The target was a transcriptional regulator with a cupin domain, from unclassified Pelagibacteraceae.

Target sequence, possibly a single domain of the protein: MAEKQAIQLGNRLSLLRKRKNMTLDELSAKSGVSKSILSQIERDLSNPTVTTISRIAEGLDEKLSDFFLKIEVEETNSIESSKETPSITSKDGLCELNILGAGETVNWLQWYILEMKPKGVLDSGSHGPKTFENLTVIEGQIEVTCGDKKEKLSKGDTFRFQSNREHSLKNISKQKAQVLMVNYIDPVNGSFN

Starting minibinder: MKLIVDPSGPERRYALYMFNLGRMMKDYSEEEVVKVLLDKFPDKDAAETIKELAKQYFEQRKQ

In silico complex, binder last:
Amino acid sequence: MAEKQAIQLGNRLSLLRKRKNMTLDELSAKSGVSKSILSQIERDLSNPTVTTISRIAEGLDEKLSDFFLKIEVEETNSIESSKETPSITSKDGLCELNILGAGETVNWLQWYILEMKPKGVLDSGSHGPKTFENLTVIEGQIEVTCGDKKEKLSKGDTFRFQSNREHSLKNISKQKAQVLMVNYIDPVNGSFN
Amino acid sequence: MKLIVDPSGPERRYALYMFNLGRMMKDYSEEEVVKVLLDKFPDKDAAETIKELAKQYFEQRKQ
């Protein structure tokens, strides 16, 4: 089984509260959520609404989104079925980005299979400071434009570049192109924009 | 699952987080997931795209 479990709210709440050296009484006062309800949530006896979680996050001086998105990488092995691979498709239908990277790593490691029909173009802005992109052509031919430079890549070629500026990928073959894309964002000095 | 969005701009980022939150928040409603996404991306320009992505995601989850 490769499906990741939903967030465990009780453990998350307890961890954040204790890191801030808050008692349940103190958090209750700051959040407006009763001590009894907080205790039930921490013990997984209650499943709170997002509105309640938002009040708790405010009491903890945490962003609501960080409560759900600050994910630690688990040490367990997993298999992701190819049938379950999420994808993003351009509105013109010419580019499909198959998302192979785990959601937990999106801020520092991303990898994709990019599929491009003939004439497909993927234009990208900067991905942020200290970001690096690796492209390996699996099928077809592409042209990569970064700044004023253009590079043509054929099957088996790998091109590595800093993706902290505008860049573009274009399918220059008459057939479908398939590209492995791996983006690395320095976790200390970078940020994913 | 497949989301239709411009993969070139900031909209790729919204889709990546939509997939992540959809998995983490299996038991939450579309409106609740949208609220969390808007907290992450509070720019007014993001809101319409985020709501559209959530609509696509939740329609497909029911299928």
């Amino acid at each position: 089984m490769a499906e990741k479990q939903a967030i465990q709210l009780g453990n998350r709440l307890s961890l954040l509260r204790k890191r801030k050296n808050m008692t349940l009484d103190e958090l209750s006062a700051k959040s407006g959520v009763s001590k009894s309800i907080l205790s039930q949530i921490e013990r997984d006896l209650s499943n709170p609404t997002v509105t309640t979680i938002s009040r708790i996050a405010e009491g903890l001086d945490e962003k609501l989104s960080d409560f759900f998105l600050k994910i630690e990488v688990e040490e367990t092995n997993s298999i992701e079925s190819s049938k379950e691979t999420p994808s993003i498709t351009s509105k013109d239908g010419l580019c499909e980005l198959n998302i192979l990277g785990a959601g937990e790593t999106v801020n520092w490691l991303q990898w994709y299979i990019l599929e491009m029909k003939p004439k497909g173009v993927l234009d990208s802005g900067s991905h942020g400071p200290k970001t690096f992109e690796n492209l390996t052509v699996i099928e077809g031919q592409i042209e990569v434009t970064c700044g004023d430079k253009k590079e043509k890549l054929s099957k088996g070629d790998t091109f590595r570049f800093q993706s902290n500026r505008e860049h573009s990928l274009k399918n220059i073959s008459k057939q479908k192109a398939q590209v492995l894309m791996v983006n690395y964002i320095d976790p200390v000095n970078g940020s994913f924009n | 699952m497949k989301l239709i969005v411009d993969p070139s701009g900031p909209e790729r980022r919204y889709a990546l987080y939509m997939f992540n939150l959809g998995r983490m928040m299996k038991d939450y409603s579309e409106e609740e997931v949208v609220k969390v996404l808007l907290d992450k991306f509070p720019d007014k320009d993001a809101a319409e795209t985020i709501k559209e992505l959530a609509k696509q995601y939740f329609e497909q989850r029911k299928q």

Every structure and binding outcome here was predicted by computer, and none was measured.

The first design carried F19L, M24P and E32T, which in the model appeared to leave it far worse at binding than the starting baseline. Binder F19 had rested against the target's P86, S87 and I99, M24 against its I7 and I71, and E32 against its V50. The binder now sat differently, with P24 making a backbone hydrogen bond to target S124. Lost nonpolar contact or a proline disturbing the first helix could have been responsible.

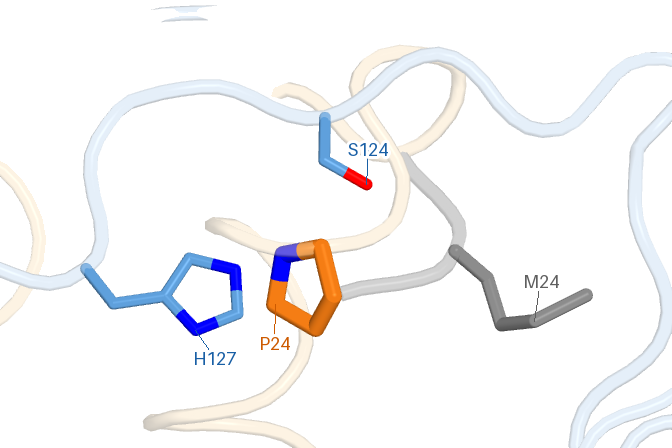
M24P near target S124 and H127, with the old binder laid onto the new pose (old side chain gray, new orange, target blue). Only one of the repeated predictions is pictured each time, with dashes for its possible hydrogen bonds; the text counts only contacts that most of the models share.

S8G, M24P and E48P made for an essentially unchanged predicted binder, so the baseline stayed. G8 lost the serine's hydrogen bond to target D123, P24 gave up the contacts with target I7 and I71, and position 48 stayed clear of the interface. Since M24P was tolerated here, it probably did not explain the earlier collapse by itself.

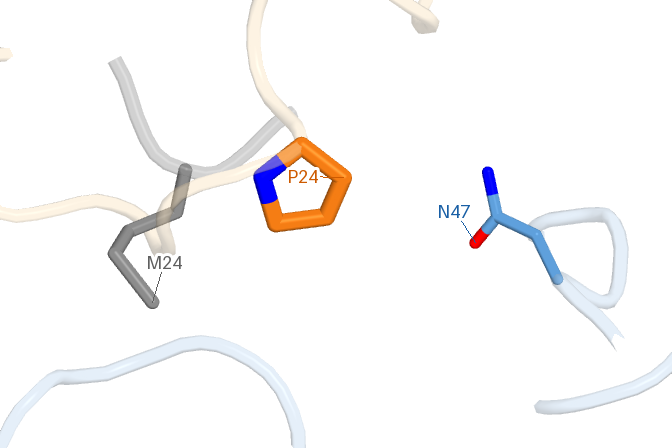
M24P and target N47, with the old binder laid onto the new pose.

K2L, I4Y and P7W, placed in the baseline, seemed inconsequential for predicted binding and were not kept. L2 gave up a salt bridge to target E96, and Y4 leaned on target T89 instead of K91. In the following loop, W7 left target L122 but reached C95 and hydrogen-bonded to S90. Gains and losses may have cancelled.

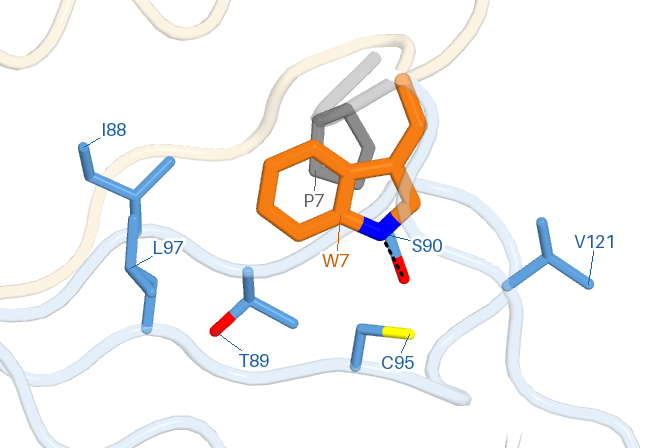
P7W near target T89, S90 and C95, with the old binder laid onto the new pose.

I4T, V5T and N20Q appeared to improve modelled binding, and all three entered the baseline. The threonines, which suit an extended backbone, preserved the contact with target K91 and the backbone pairing with T89. In the first helix, Q20 lost the asparagine's hydrogen bond to target G103 but stretched to L69 as well. That extra reach may have helped, though no mutation was tested alone.

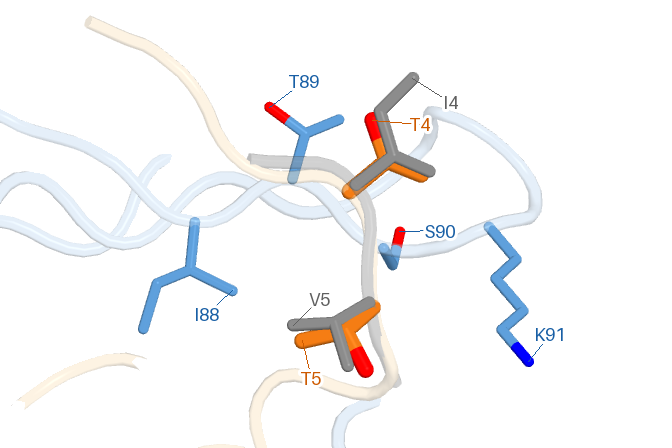
V5T and I4T beside target I88, T89, S90 and K91.

R13Y, A15L and K35L made for a worse predicted binder. Y13 left the target's C-terminal F192 and N193 for Q110 and H127, and L35 kept target V50 but lost L64. L15 added target I99 to its I88 contact, while binder F19 lost hold of I99 and S87. The larger leucine may have crowded its neighbor on the next helical turn.

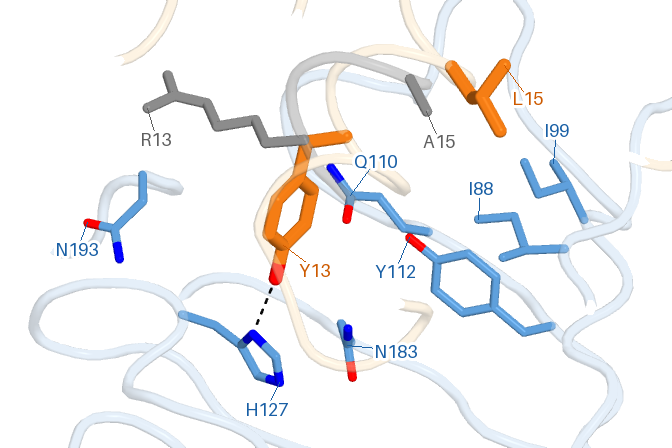
R13Y and A15L among target I88, I99, Q110 and H127.

F19Y, Q20T and E32N seemed unfavorable to binding in the model. Y19 kept the phenylalanine's partners and added a hydrogen bond to the backbone of target S87. However, the shorter T20 no longer reached target L69, and N32 lost the glutamate's hydrogen bond to the backbone of target V50. Either shortening could have outweighed the new bond.

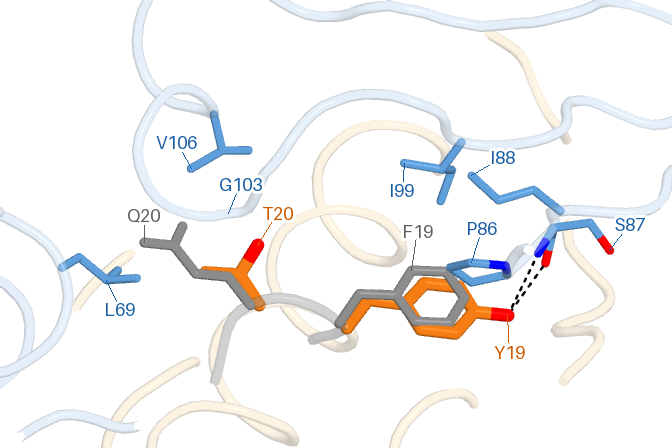
F19Y and Q20T near target L69, P86, S87, I99 and G103.

K2R, S8R and D39P appeared to leave the binder far worse in the model, which could not place it reliably. That left no new contacts to interpret, but D39P was a reasonable suspect. The aspartate had hydrogen-bonded to the target's backbone at L64 and S65, as well as to the S65 side chain. Proline cannot do that job and could also have distorted the binder's second helix.

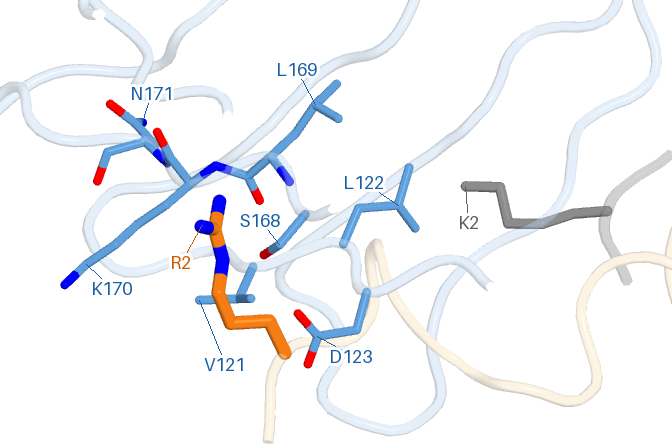
K2R with target V121 to D123 and S168 to N171, with the variant laid onto the earlier design's pose.

K2L, P7V and K35N made for weaker predicted binding. V7 kept the proline's partners and added target T89, while L2 again lost the bridge to target E96. N35 left target V50 and only grazed L64. K2L had been tolerated before, so I would suspect the loss of proline's rigidity or of lysine 35's long nonpolar stem.

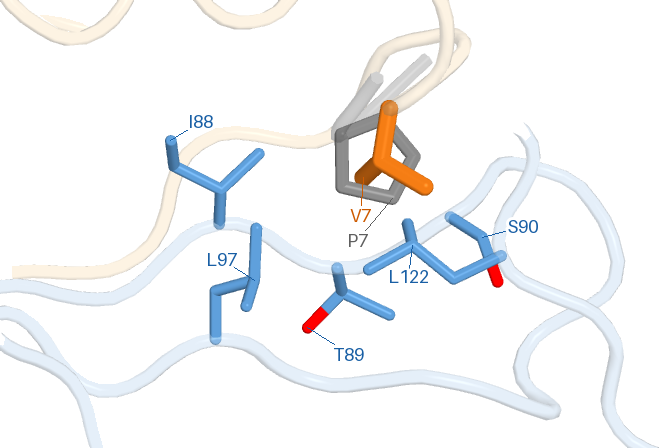
P7V among target I88, T89, S90, L97 and L122.

L3I, Y17A and D27N seemed to matter little for predicted binding, and the baseline stood. I3 retained the backbone pairing with target S87 and T89, and position 27 still only brushed target N47. A17 lost the tyrosine's contact with target V106, its hydrogen bond to N107 and most of its contact with L69. The contacts did not explain why this cost so little.

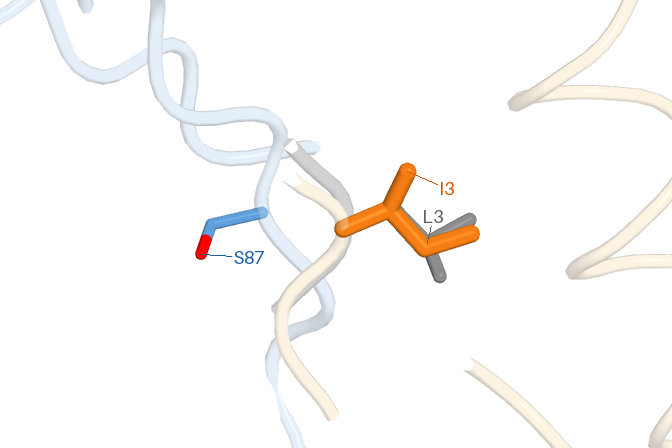
L3I beside target S87.

T4I, R13N and M24I appeared to leave modelled binding no better or worse, and were dropped. I4 touched target K91 just as threonine had. N13 left target F192 but hydrogen-bonded to Q110 and N193, while I24 swapped side-chain contact with target I7 for backbone pairing. The neutral reversion at position 4 hinted that I4T had not driven the earlier gain.

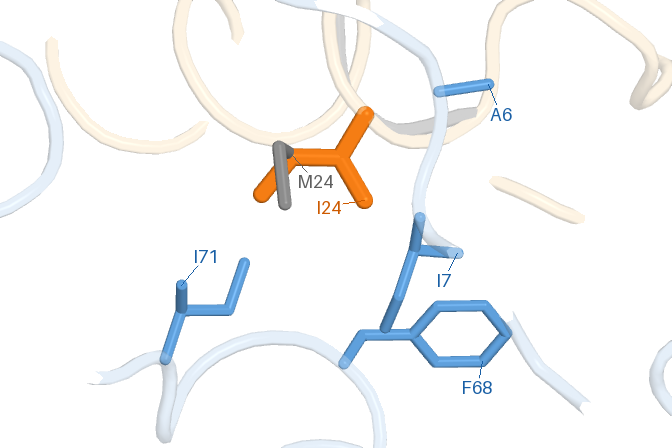
M24I near target A6, I7, F68 and I71.

L3Y, R23K and M24Y made for a poorer binder in the prediction. Y3 added contact with target I88, Y24 reached target I71 and hydrogen-bonded to E104, and K23 stayed peripheral, as arginine had. Those changes did not explain the decline. Binder F19 lost target S87 and I99, which might have contributed.

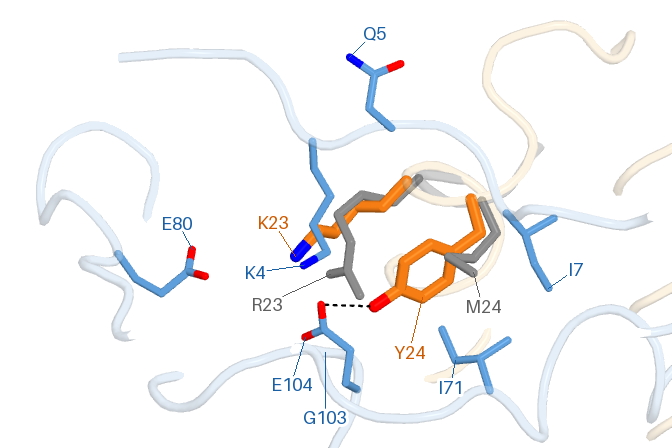
M24Y and R23K near target I7, I71, E80 and E104.

P7Q, L16M and K26F seemed unfavorable to modelled binding. Q7 abandoned the target's I88, S90 and L122 for a hydrogen bond to D92. M16 kept target V106 but traded I99 and F192 for Q110 and Y112, and position 26 remained off the interface. Giving up nonpolar partners at two sites was a plausible cost.

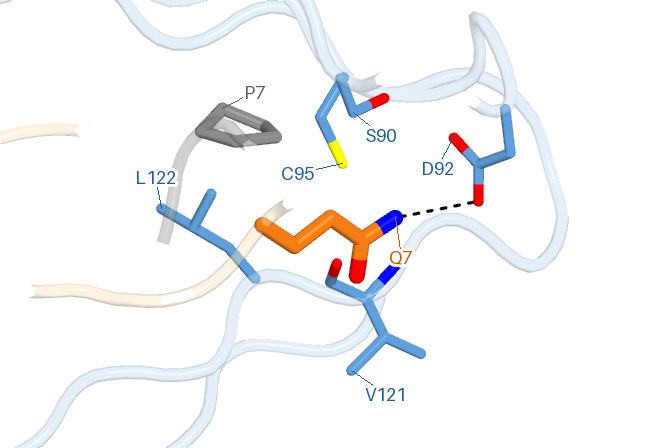
P7Q near target S90, D92 and L122, with the old binder laid onto the new pose.

P7L, S8Y and M25L appeared to leave the binder worse at binding in the model. L7 extended the proline's contacts to target C95 and L97, and L25 kept the methionine's contact with target F68. Y8 lay against target D123 and S124 without the serine's hydrogen bond. The contacts offered no clear explanation, though the loop may have accommodated the bulkier pair poorly.

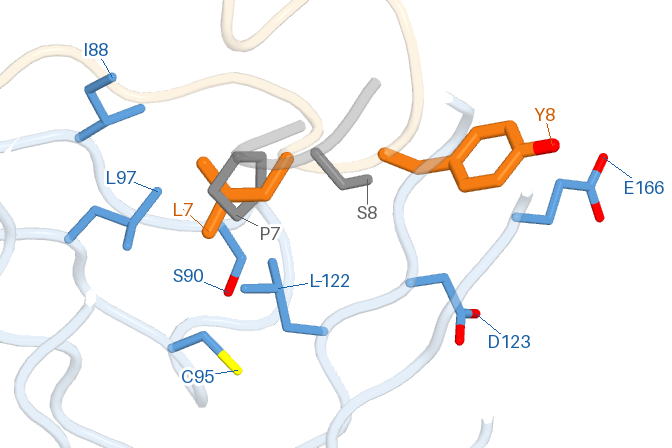
P7L and S8Y near target I88, C95, L97, L122 and D123.

D6A, R13E and L16Q made for a worse predicted binder. Position 6 still only skimmed target K91, and E13 lost target F192 and N193. Q16 also left F192, adding contact with target Q110 and a hydrogen bond to Y112. Putting an amide against the target's nonpolar I99 and V106 may have cost more than that bond repaid.

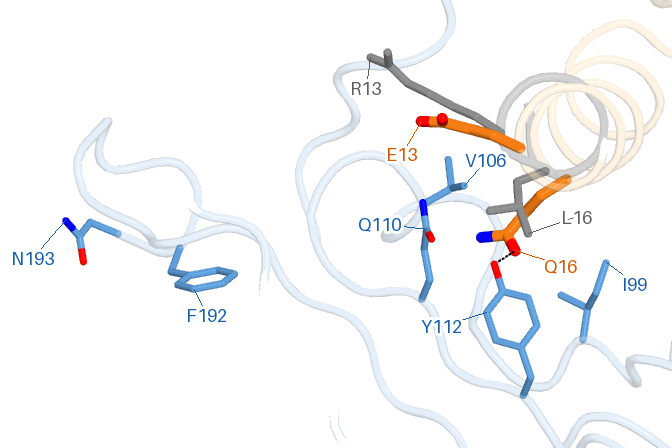
L16Q and R13E near target I99, V106, Q110, Y112, F192 and N193.

D6G, L16F and L21M seemed to work against predicted binding. G6 gained backbone pairing with target K91, and M21 added target F68 to its L69 contact. F16 kept target I99 and V106 but exchanged F192 for Q110 and Y112, while binder S8 lost its contacts. With flexible, polar and aromatic replacements all appearing in weaker designs, leucine's shape looked best suited to position 16.

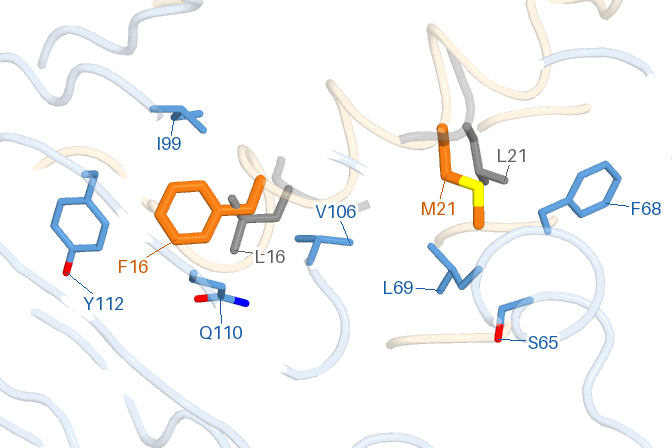
L16F and L21M near target F68, L69, I99, V106, Q110 and Y112.

L3F, R13D and M24L appeared to leave modelled binding about the same, and were not kept. F3 preserved the strand pairing, and L24 held target I7. D13 made no lasting contact, while binder R12 gained a salt bridge to target E133. R13 therefore looked dispensable. Binder F19 lost target S87 and I99 here too, so that loss alone was unlikely to explain earlier declines.

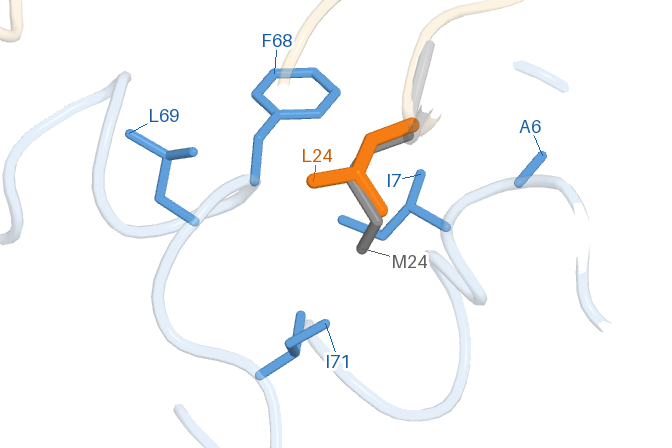
M24L near target A6, I7, F68, L69 and I71.

S8G, Q20W and K40Y made for a better predicted binder and became the baseline. W20 kept the glutamine's contacts with target L69 and G103 and spread to E104 and V106. Y40 covered target S65 and L69, as lysine had, while G8 gave up the hydrogen bond to target D123. The broad indole filling more surface was a plausible reason, but its effect was not isolated.

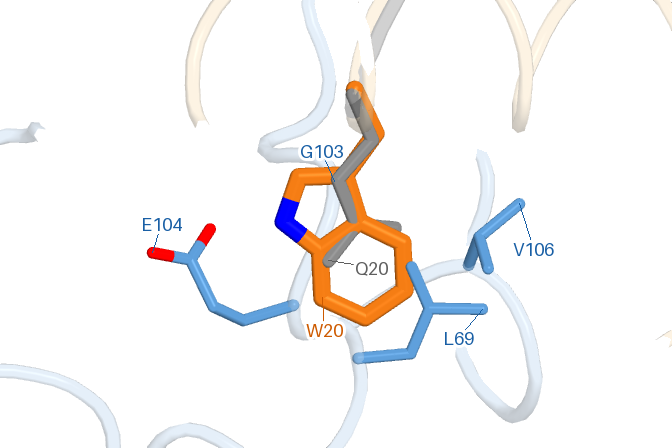
Q20W against target L69, G103, E104 and V106.

That design was the best overall, carrying I4T, V5T, S8G, N20W and K40Y. It was predicted to bind far better than the start, with a confidently modelled interface.

Final sequence: MKLTTDPGGPERRYALYMFWLGRMMKDYSEEEVVKVLLDYFPDKDAAETIKELAKQYFEQRKQ

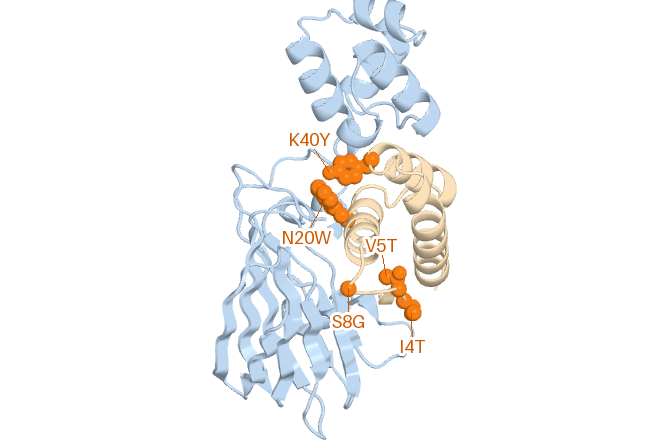
The final complex, with the target pale blue, the binder pale orange and the side chains that differ from the start as orange spheres.

For this target, the predictions favored a binder whose first five residues paired through the backbone with target S87 and T89, with considerable freedom in their side chains. The first helix did best with leucine at 16 against target I99 and V106, phenylalanine at 19 against P86 and I99, and a large side chain at 20, ideally tryptophan, spanning L69 to V106. Further along, binder Y28, E32, K35, V36 and Y40 covered the target's V50 and L64 to L69 region, where D39 supplied hydrogen bonds to L64 and S65.

Binder positions 13, 17 and 24 looked more forgiving. The predictions argued against proline at 39, replacing L16 or F19, and shortening positions 20, 32 or 35. They also mostly favored keeping P7, although tryptophan was tolerated there. Since the mutations always came in groups, each of these preferences remained an inference.